# Reading a minibinder's interface with a bacterial RNA-binding protein

The surface covered by the starting binder was a sheet of strands bearing exposed aromatic side chains, bordered by loops and a C-terminal tail. It belonged to an RNA-binding protein from Chitinophagaceae, and the sequence used may be a single domain. The binder had 85 residues in three helices. All structures and binding effects described here were predicted, and none was measured.

Target sequence: MRLVIYHLDAVVDQEALAAHFTSYGPVASAEIAQDAFTGLSRGFGYVELGDAEGQRAIEALNGSTWHGHSIVVEEAPEVRVQKGSYKVGNGAVWTPRTRRR

Starting binder: SEYRRLLRRYYEFASRFLDELPRIATTSSSPEVARLARYYMHYSWIHEKYVSRNLGPRDLGGLEELYDEMVEMYREFRREVEEAQ

Predicted structure:
Amino acid sequence: MRLVIYHLDAVVDQEALAAHFTSYGPVASAEIAQDAFTGLSRGFGYVELGDAEGQRAIEALNGSTWHGHSIVVEEAPEVRVQKGSYKVGNGAVWTPRTRRR
Amino acid sequence: SEYRRLLRRYYEFASRFLDELPRIATTSSSPEVARLARYYMHYSWIHEKYVSRNLGPRDLGGLEELYDEMVEMYREFRREVEEAQ
């Protein structure tokens, strides 16, 4: 299960992110989203865990305070980008609607 | 090269667009706007990783399409924020 974590303080690096999640199980990967232009953290990142472990981490950590921020932890939405057809709605990748009915 | 110039414009635009999103996600009084900002943060990141990992100078047309998509994401986000106010 790949998790996305939002509202990370700038002090949180890849190692800190991985360490925060290890109590739920082995962390297969951790990544901080860094701006390619500035090199700075964008305040979110990703962790990969087993499926049961990821679900427990969501339940325990979503909405918790970490480094003074209320973080959001959820399963990362599946996103597919393909050259030449990426906007064709492959797996409903980019048609978000705030007018959810 | 034309590809490299467009790639720089792509990253500059993405940087400006994504500079707003974390702030909006934390400060918006609308849960819907906050969730939308978070979704765009995630999608834009995947979009950028695809560009950096899969495109090169021979893919100018592909980069043009992805740049236009990033611009459309920004326009749609701004429209939705205005509607939620």
């Amino acid at each position: 299960m790949r998790l996305v974590i939002y509202h990370l303080d700038a002090v949180v690096d890849q190692e800190a992110l991985a360490a925060h999640f290890t109590s739920y199980g082995p962390v297969a990967s951790a990544e901080i989203a860094q701006d390619a232009f500035t090199g700075l953290s964008r305040g979110f990142g990703y962790v990969e865990l087993g499926d049961a472990e990821g679900q427990r981490a969501i339940e325990a950590l979503n909405g918790s305070t970490w480094h003074g921020h209320s973080i959001v932890v959820e399963e990362a939405p599946e996103v597919r980008v393909q050259k030449g057809s990426y906007k064709v709605g492959n797996g409903a990748v980019w048609t978000p609607r705030t007018r959810r009915r | 090269s034309e590809y490299r110039r467009l790639l720089r414009r792509y990253y500059e635009f993405a940087s400006r667009f994504l500079d707003e999103l974390p702030r909006i996600a934390t400060t918006s009084s609308s849960p819907e706007v906050a969730r939308l900002a978070r979704y765009y943060m995630h999608y834009s990141w995947i979009h950028e990783k695809y560009v950096s990992r899969n495109l090169g100078p021979r893919d100018l047309g592909g980069l043009e399409e992805l740049y236009d998509e990033m611009v459309e994401m920004y326009r749609e986000f701004r429209r939705e924020v205005e509607e939620a106010q």

The binder's second helix lay across the target's strand residues Y6, F44 and Y46. Its first helix met the target loop around F37, and its third reached W94 in the tail. Each candidate was compared with the parent sequence, the best design up to that point. Edits always refer to the binder.

## The flanks of the interface

The first candidate was E48->Q + E69->Y. E48 had formed a salt bridge with target R42, and E69 had rested on target W94. The pair was likely a setback. In a shifted pose, Q48 hydrogen-bonded to the backbone of target A36 and Y69 stayed on W94, while binder S15 lost its bond to target D35. Giving up the salt bridge may have hurt, though neither edit was tested alone.

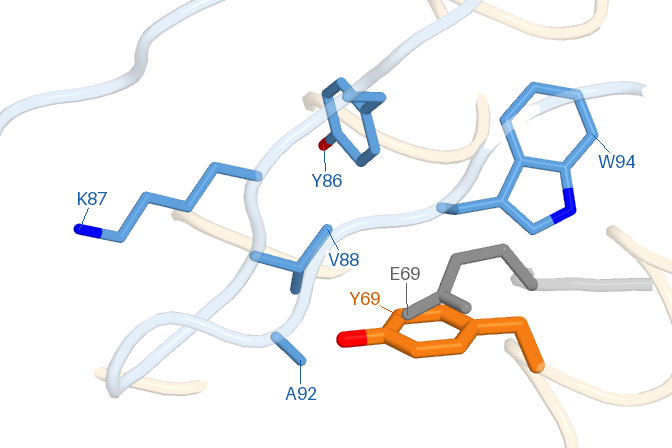
E69->Y beside target Y86, K87 and W94, with the old side chain gray, the new one orange and target residues blue. The close-ups each come from a single predicted structure, whose polar contacts are dashed; some don't hold up in repeat predictions, and the text doesn't count them.

In E32->I + Y40->W, E32 had no steady partner, whereas Y40 had leaned on target W94. Regarding the target, this variant was predicted to bind far worse than the parent sequence. Neither new residue made lasting contact, and the binder moved, separating its R38 from target Y6. That displacement may have mattered, but it could not be assigned to either edit.

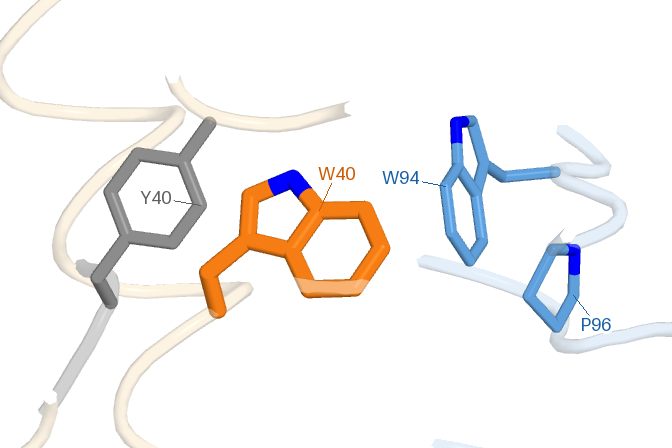
Y40->W with target W94 and P96.

## The middle of helix 2

H42->D replaced a histidine that packed against target Y46 and P77 and hydrogen-bonded to both, using the backbone of P77. Our model suggested that the edit greatly hindered recognition. Aspartate kept the bond to Y46 and still touched P77, but lost the packing on Y46 and the backbone bond. A short carboxylate probably could not replace a ring able to both pack and donate hydrogen bonds.

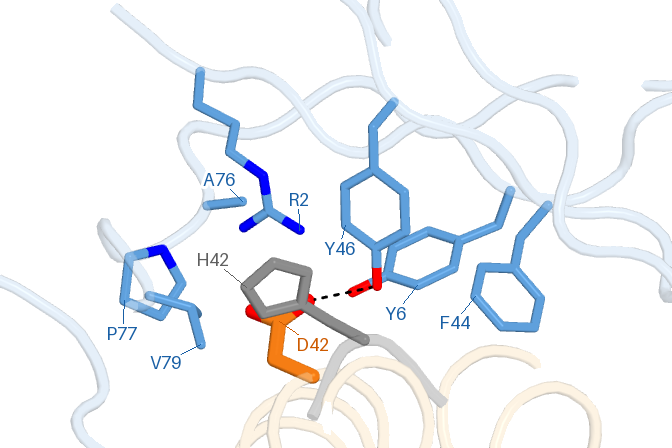
H42->D among target Y6, F44, Y46 and P77.

H42->V put a small hydrophobic residue in the same spot between target Y46 and P77. It was probably a setback for predicted binding, though this was less certain. Valine packed on target Y6 and F44 instead, the pose shifted, and the histidine's hydrogen bonds vanished. Nonpolar contact alone seemed an incomplete substitute.

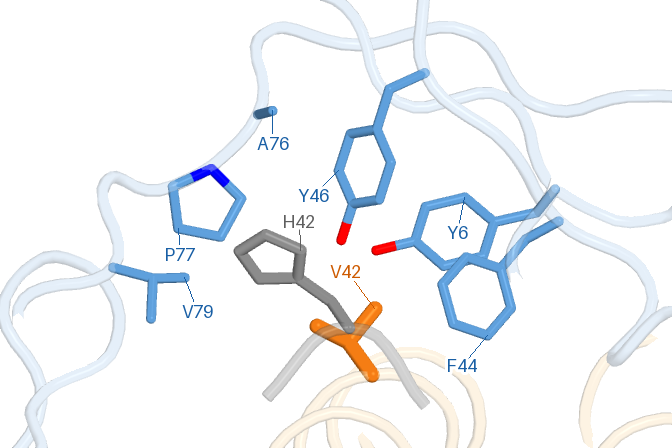
H42->V with target Y6, F44, Y46 and P77.

M41->W enlarged a residue that had nestled against target Y6 and F44. The variant was predicted to be a much poorer binder than the parent sequence. The complex could not be modelled with confidence, so there were no new contacts to interpret. Plausibly, a rigid indole did not fit where flexible methionine had.

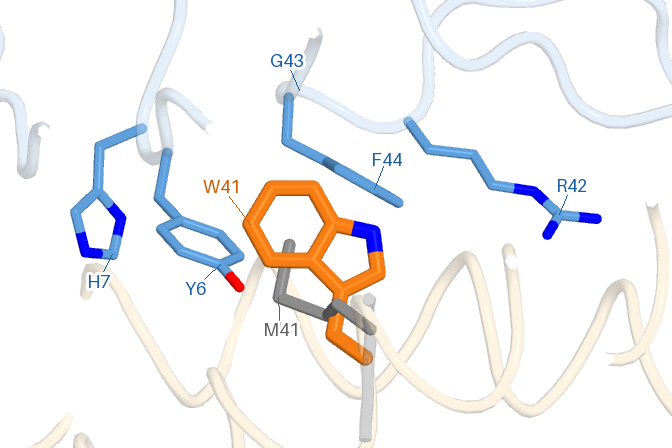
M41->W, overlaid on the parent's pose, near target Y6, H7 and F44.

W45->G removed a side chain that spanned target A33, Q34, F44 and Y46. Our model suggested that this severely weakened recognition. Glycine only grazed F44, leaving the rest of that patch uncovered. The lost packing was the likely cause, perhaps compounded by glycine's tendency to loosen helices.

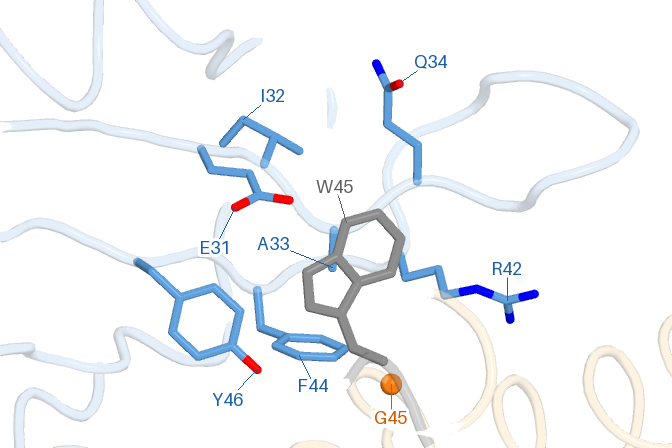
W45->G facing target A33, Q34, F44 and Y46.

## Along helix 2 and across to helix 3

Y43->R changed a tyrosine that touched target V79 and W94. The edit was likely an improvement, and it entered the parent sequence. Arginine kept the V79 contact, presumably through its long hydrocarbon stem, and the pose shifted. Binder positions 43, 69 and 73 all left W94, while binder Y39 reached target P77 and binder E69 met target Q82. With no salt bridge from the arginine, the gain may have come from this reseating.

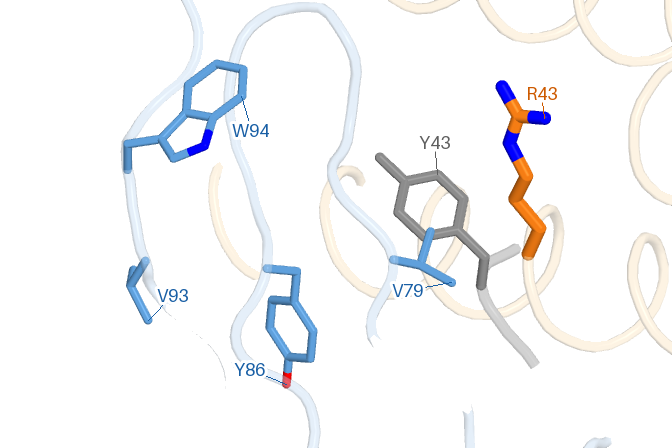
Y43->R with target V79, Y86 and W94.

Next came R38->P + E65->D. R38 had packed on target Y6 and V72 and made a backbone hydrogen bond to Y6, while E65 had only brushed target K83. The variant was expected to bind far worse than the parent sequence. No reliable pose emerged. Proline, which distorts helices and lacks arginine's reach, was the natural suspect, although the edits were not separated.

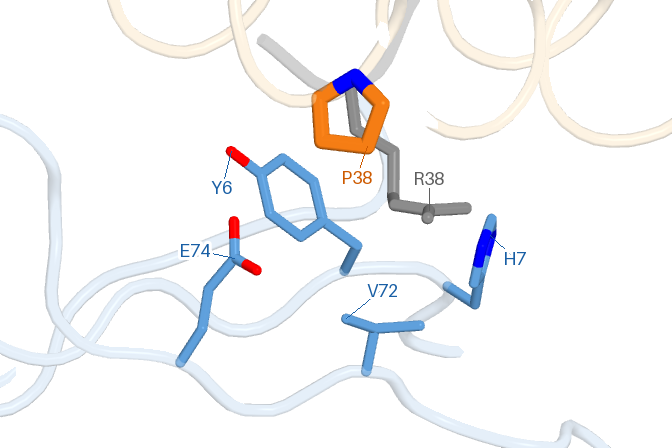
R38->P, overlaid on the parent's pose, beside target Y6, H7 and V72.

H42->K revisited the histidine, which now touched target V79 as well as Y46 and P77. Our model suggested that lysine strongly impaired recognition. It kept the bond to the P77 backbone but lost the one to Y46, and brought a positive charge near target R2. The binder also moved, pulling its R38 off target Y6 and V72. Repulsion may have contributed, yet aspartate had also fared badly, which pointed to the histidine's combination of shape and hydrogen bonding.

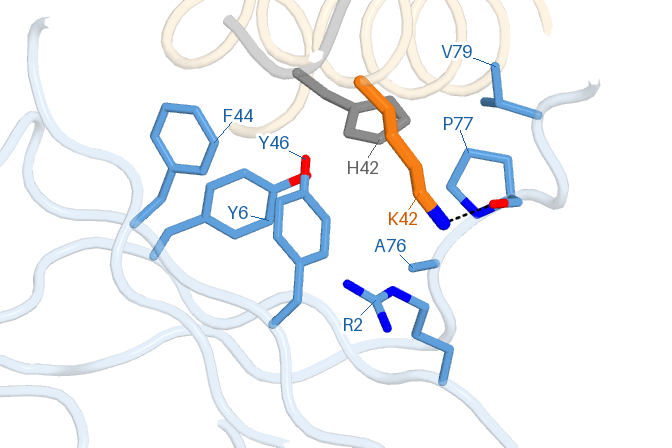
H42->K among target R2, Y46, P77 and V79.

E69->R reversed the charge of a helix 3 residue that lay against target Q82 and hydrogen-bonded to its backbone. This was likely a wash, and the parent sequence kept E69. Arginine preserved the packing without the hydrogen bond, suggesting that neither the bond nor the sign of the charge mattered much here.

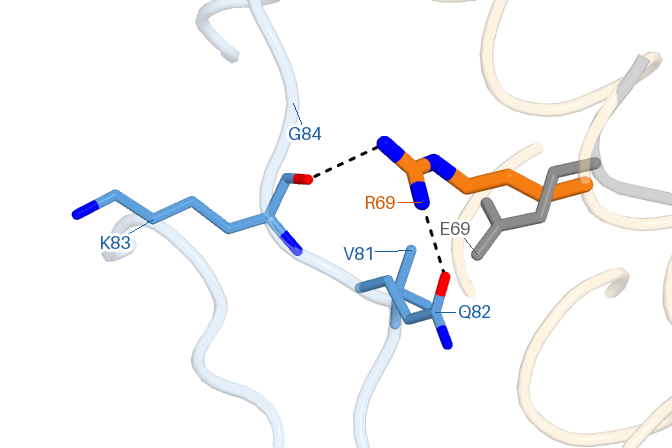
E69->R beside target V81, Q82 and K83.

## Around the target's Y6 and V79

In A25->N + R38->W, A25 had been in faint contact with target H7, and R38 had sat on target Y6 and V72. The variant was predicted to bind far less well than the parent sequence. N25 remained marginal. W38 packed on target Y6, V72 and E74, but the pose shifted and the backbone bond to Y6 disappeared. Extra packing apparently did not compensate for the altered geometry, although N25 could have shared the blame.

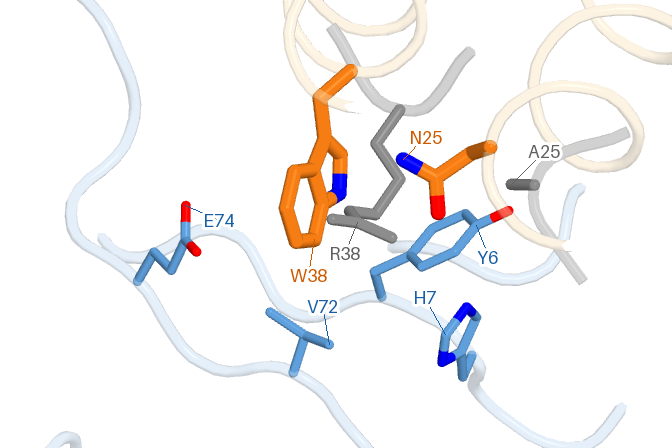
R38->W and A25->N with target Y6, H7, V72 and E74.

R38->I + E48->G replaced both the arginine on target Y6 and V72 and the glutamate paired with target R42. Our model suggested that the combination sharply reduced recognition. It yielded no trustworthy arrangement of the two chains. Either loss could have been responsible, as could placing a branched residue and a glycine in the central helix.

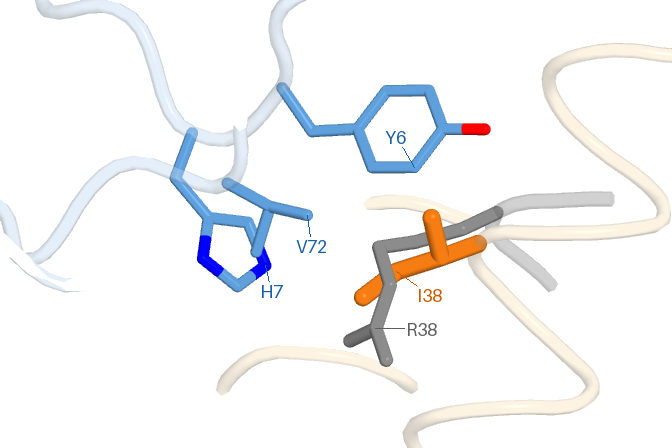
R38->I near target Y6, H7 and V72.

M41->F + I46->M altered the methionine on target Y6 and F44 and the isoleucine on target V79. Together they were likely a major setback. F41 kept its partners and added target R42, and M46 still touched V79. However, the binder shifted: its R38 lost the bond to target Y6, and its Y39 left target P77. As with tryptophan, a ring at position 41 may have prevented close seating, though M46's part was unresolved.

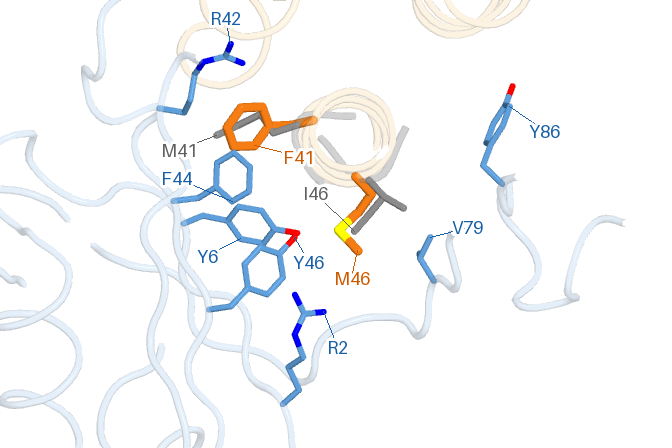
M41->F and I46->M with target Y6, R42, F44 and V79.

In R43->N + G61->A, R43 had rested on target V79, while G61 had no stable contact. The variant was computed to be a far weaker binder than the parent sequence. Neither new residue held a target contact, and the shifted pose again lacked the bond from binder R38 to target Y6. Asparagine may have been too short for V79, which tyrosine and arginine both reached, but an effect of A61 could not be excluded.

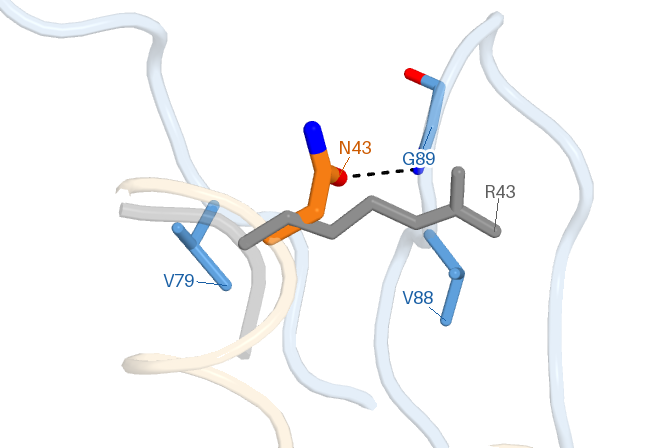
R43->N with target V79, V88 and G89.

## Helix 1 and the far end of helix 2

E12->L + T26->R changed two residues in helix 1. E12 had lain against target F37, and T26 had only skimmed target H7. Our model suggested that the pair enhanced recognition, and both edits joined the parent sequence. In an adjusted pose, L12 packed on F37 and R26 on H7. Leucine plausibly suited the aromatic ring better than a carboxylate, and arginine offered more reach, but their separate contributions were unknown.

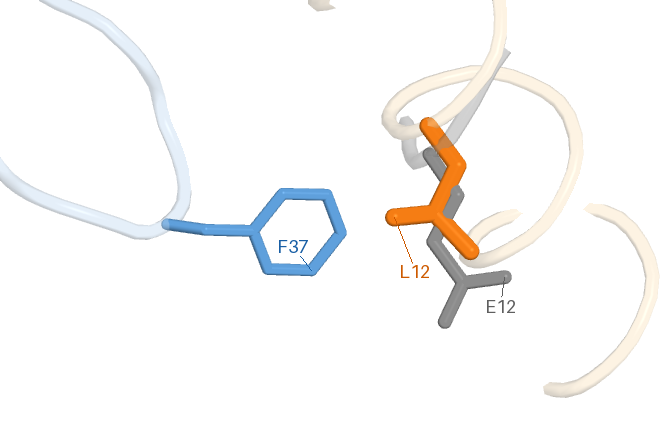
E12->L against target F37.

Y50->F removed the hydroxyl from a ring that packed on target V81. The edit was likely neutral, so Y50 stayed. Phenylalanine kept V81 and also touched target W94, suggesting that the hydroxyl was dispensable and the added contact worth little.

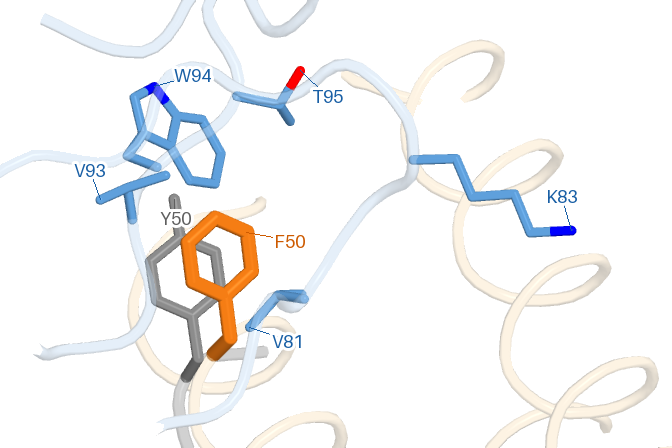
Y50->F with target V81, K83 and W94.

## The interface as a whole

The best design carried Y43->R + E12->L + T26->R. It was predicted to bind far better than the starting binder, with a confidently modelled interface.

Final binder: SEYRRLLRRYYLFASRFLDELPRIARTSSSPEVARLARYYMHRSWIHEKYVSRNLGPRDLGGLEELYDEMVEMYREFRREVEEAQ

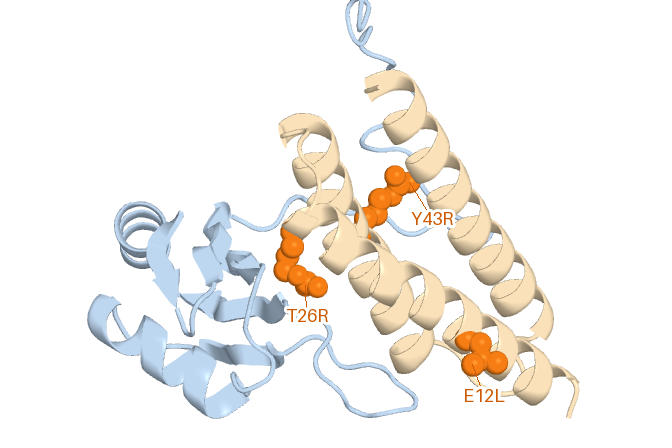
The final complex, with the target pale blue, the binder pale orange and the side chains that differ from the start as orange spheres.

The predictions favored preserving the center of helix 2. The clearest evidence, from single edits, supported flexible M41 on target Y6 and F44, H42 bonding to target Y46 and P77, and broad W45 covering target A33, Q34, F44 and Y46. Paired edits also argued, less directly, for R38 on target Y6 and V72 and for acidic E48 opposite target R42.

Around that core, the predictions favored long side chains at position 43, particularly arginine, against target V79, and leucine at 12 together with arginine at 26 against target F37 and H7. Position 69 tolerated either charge, position 50 accepted tyrosine or phenylalanine, and contact with target W94 appeared optional. They disfavored aromatic bulk at 41, aspartate or lysine at 42, glycine at 45, and changes that unseated binder R38 from target Y6.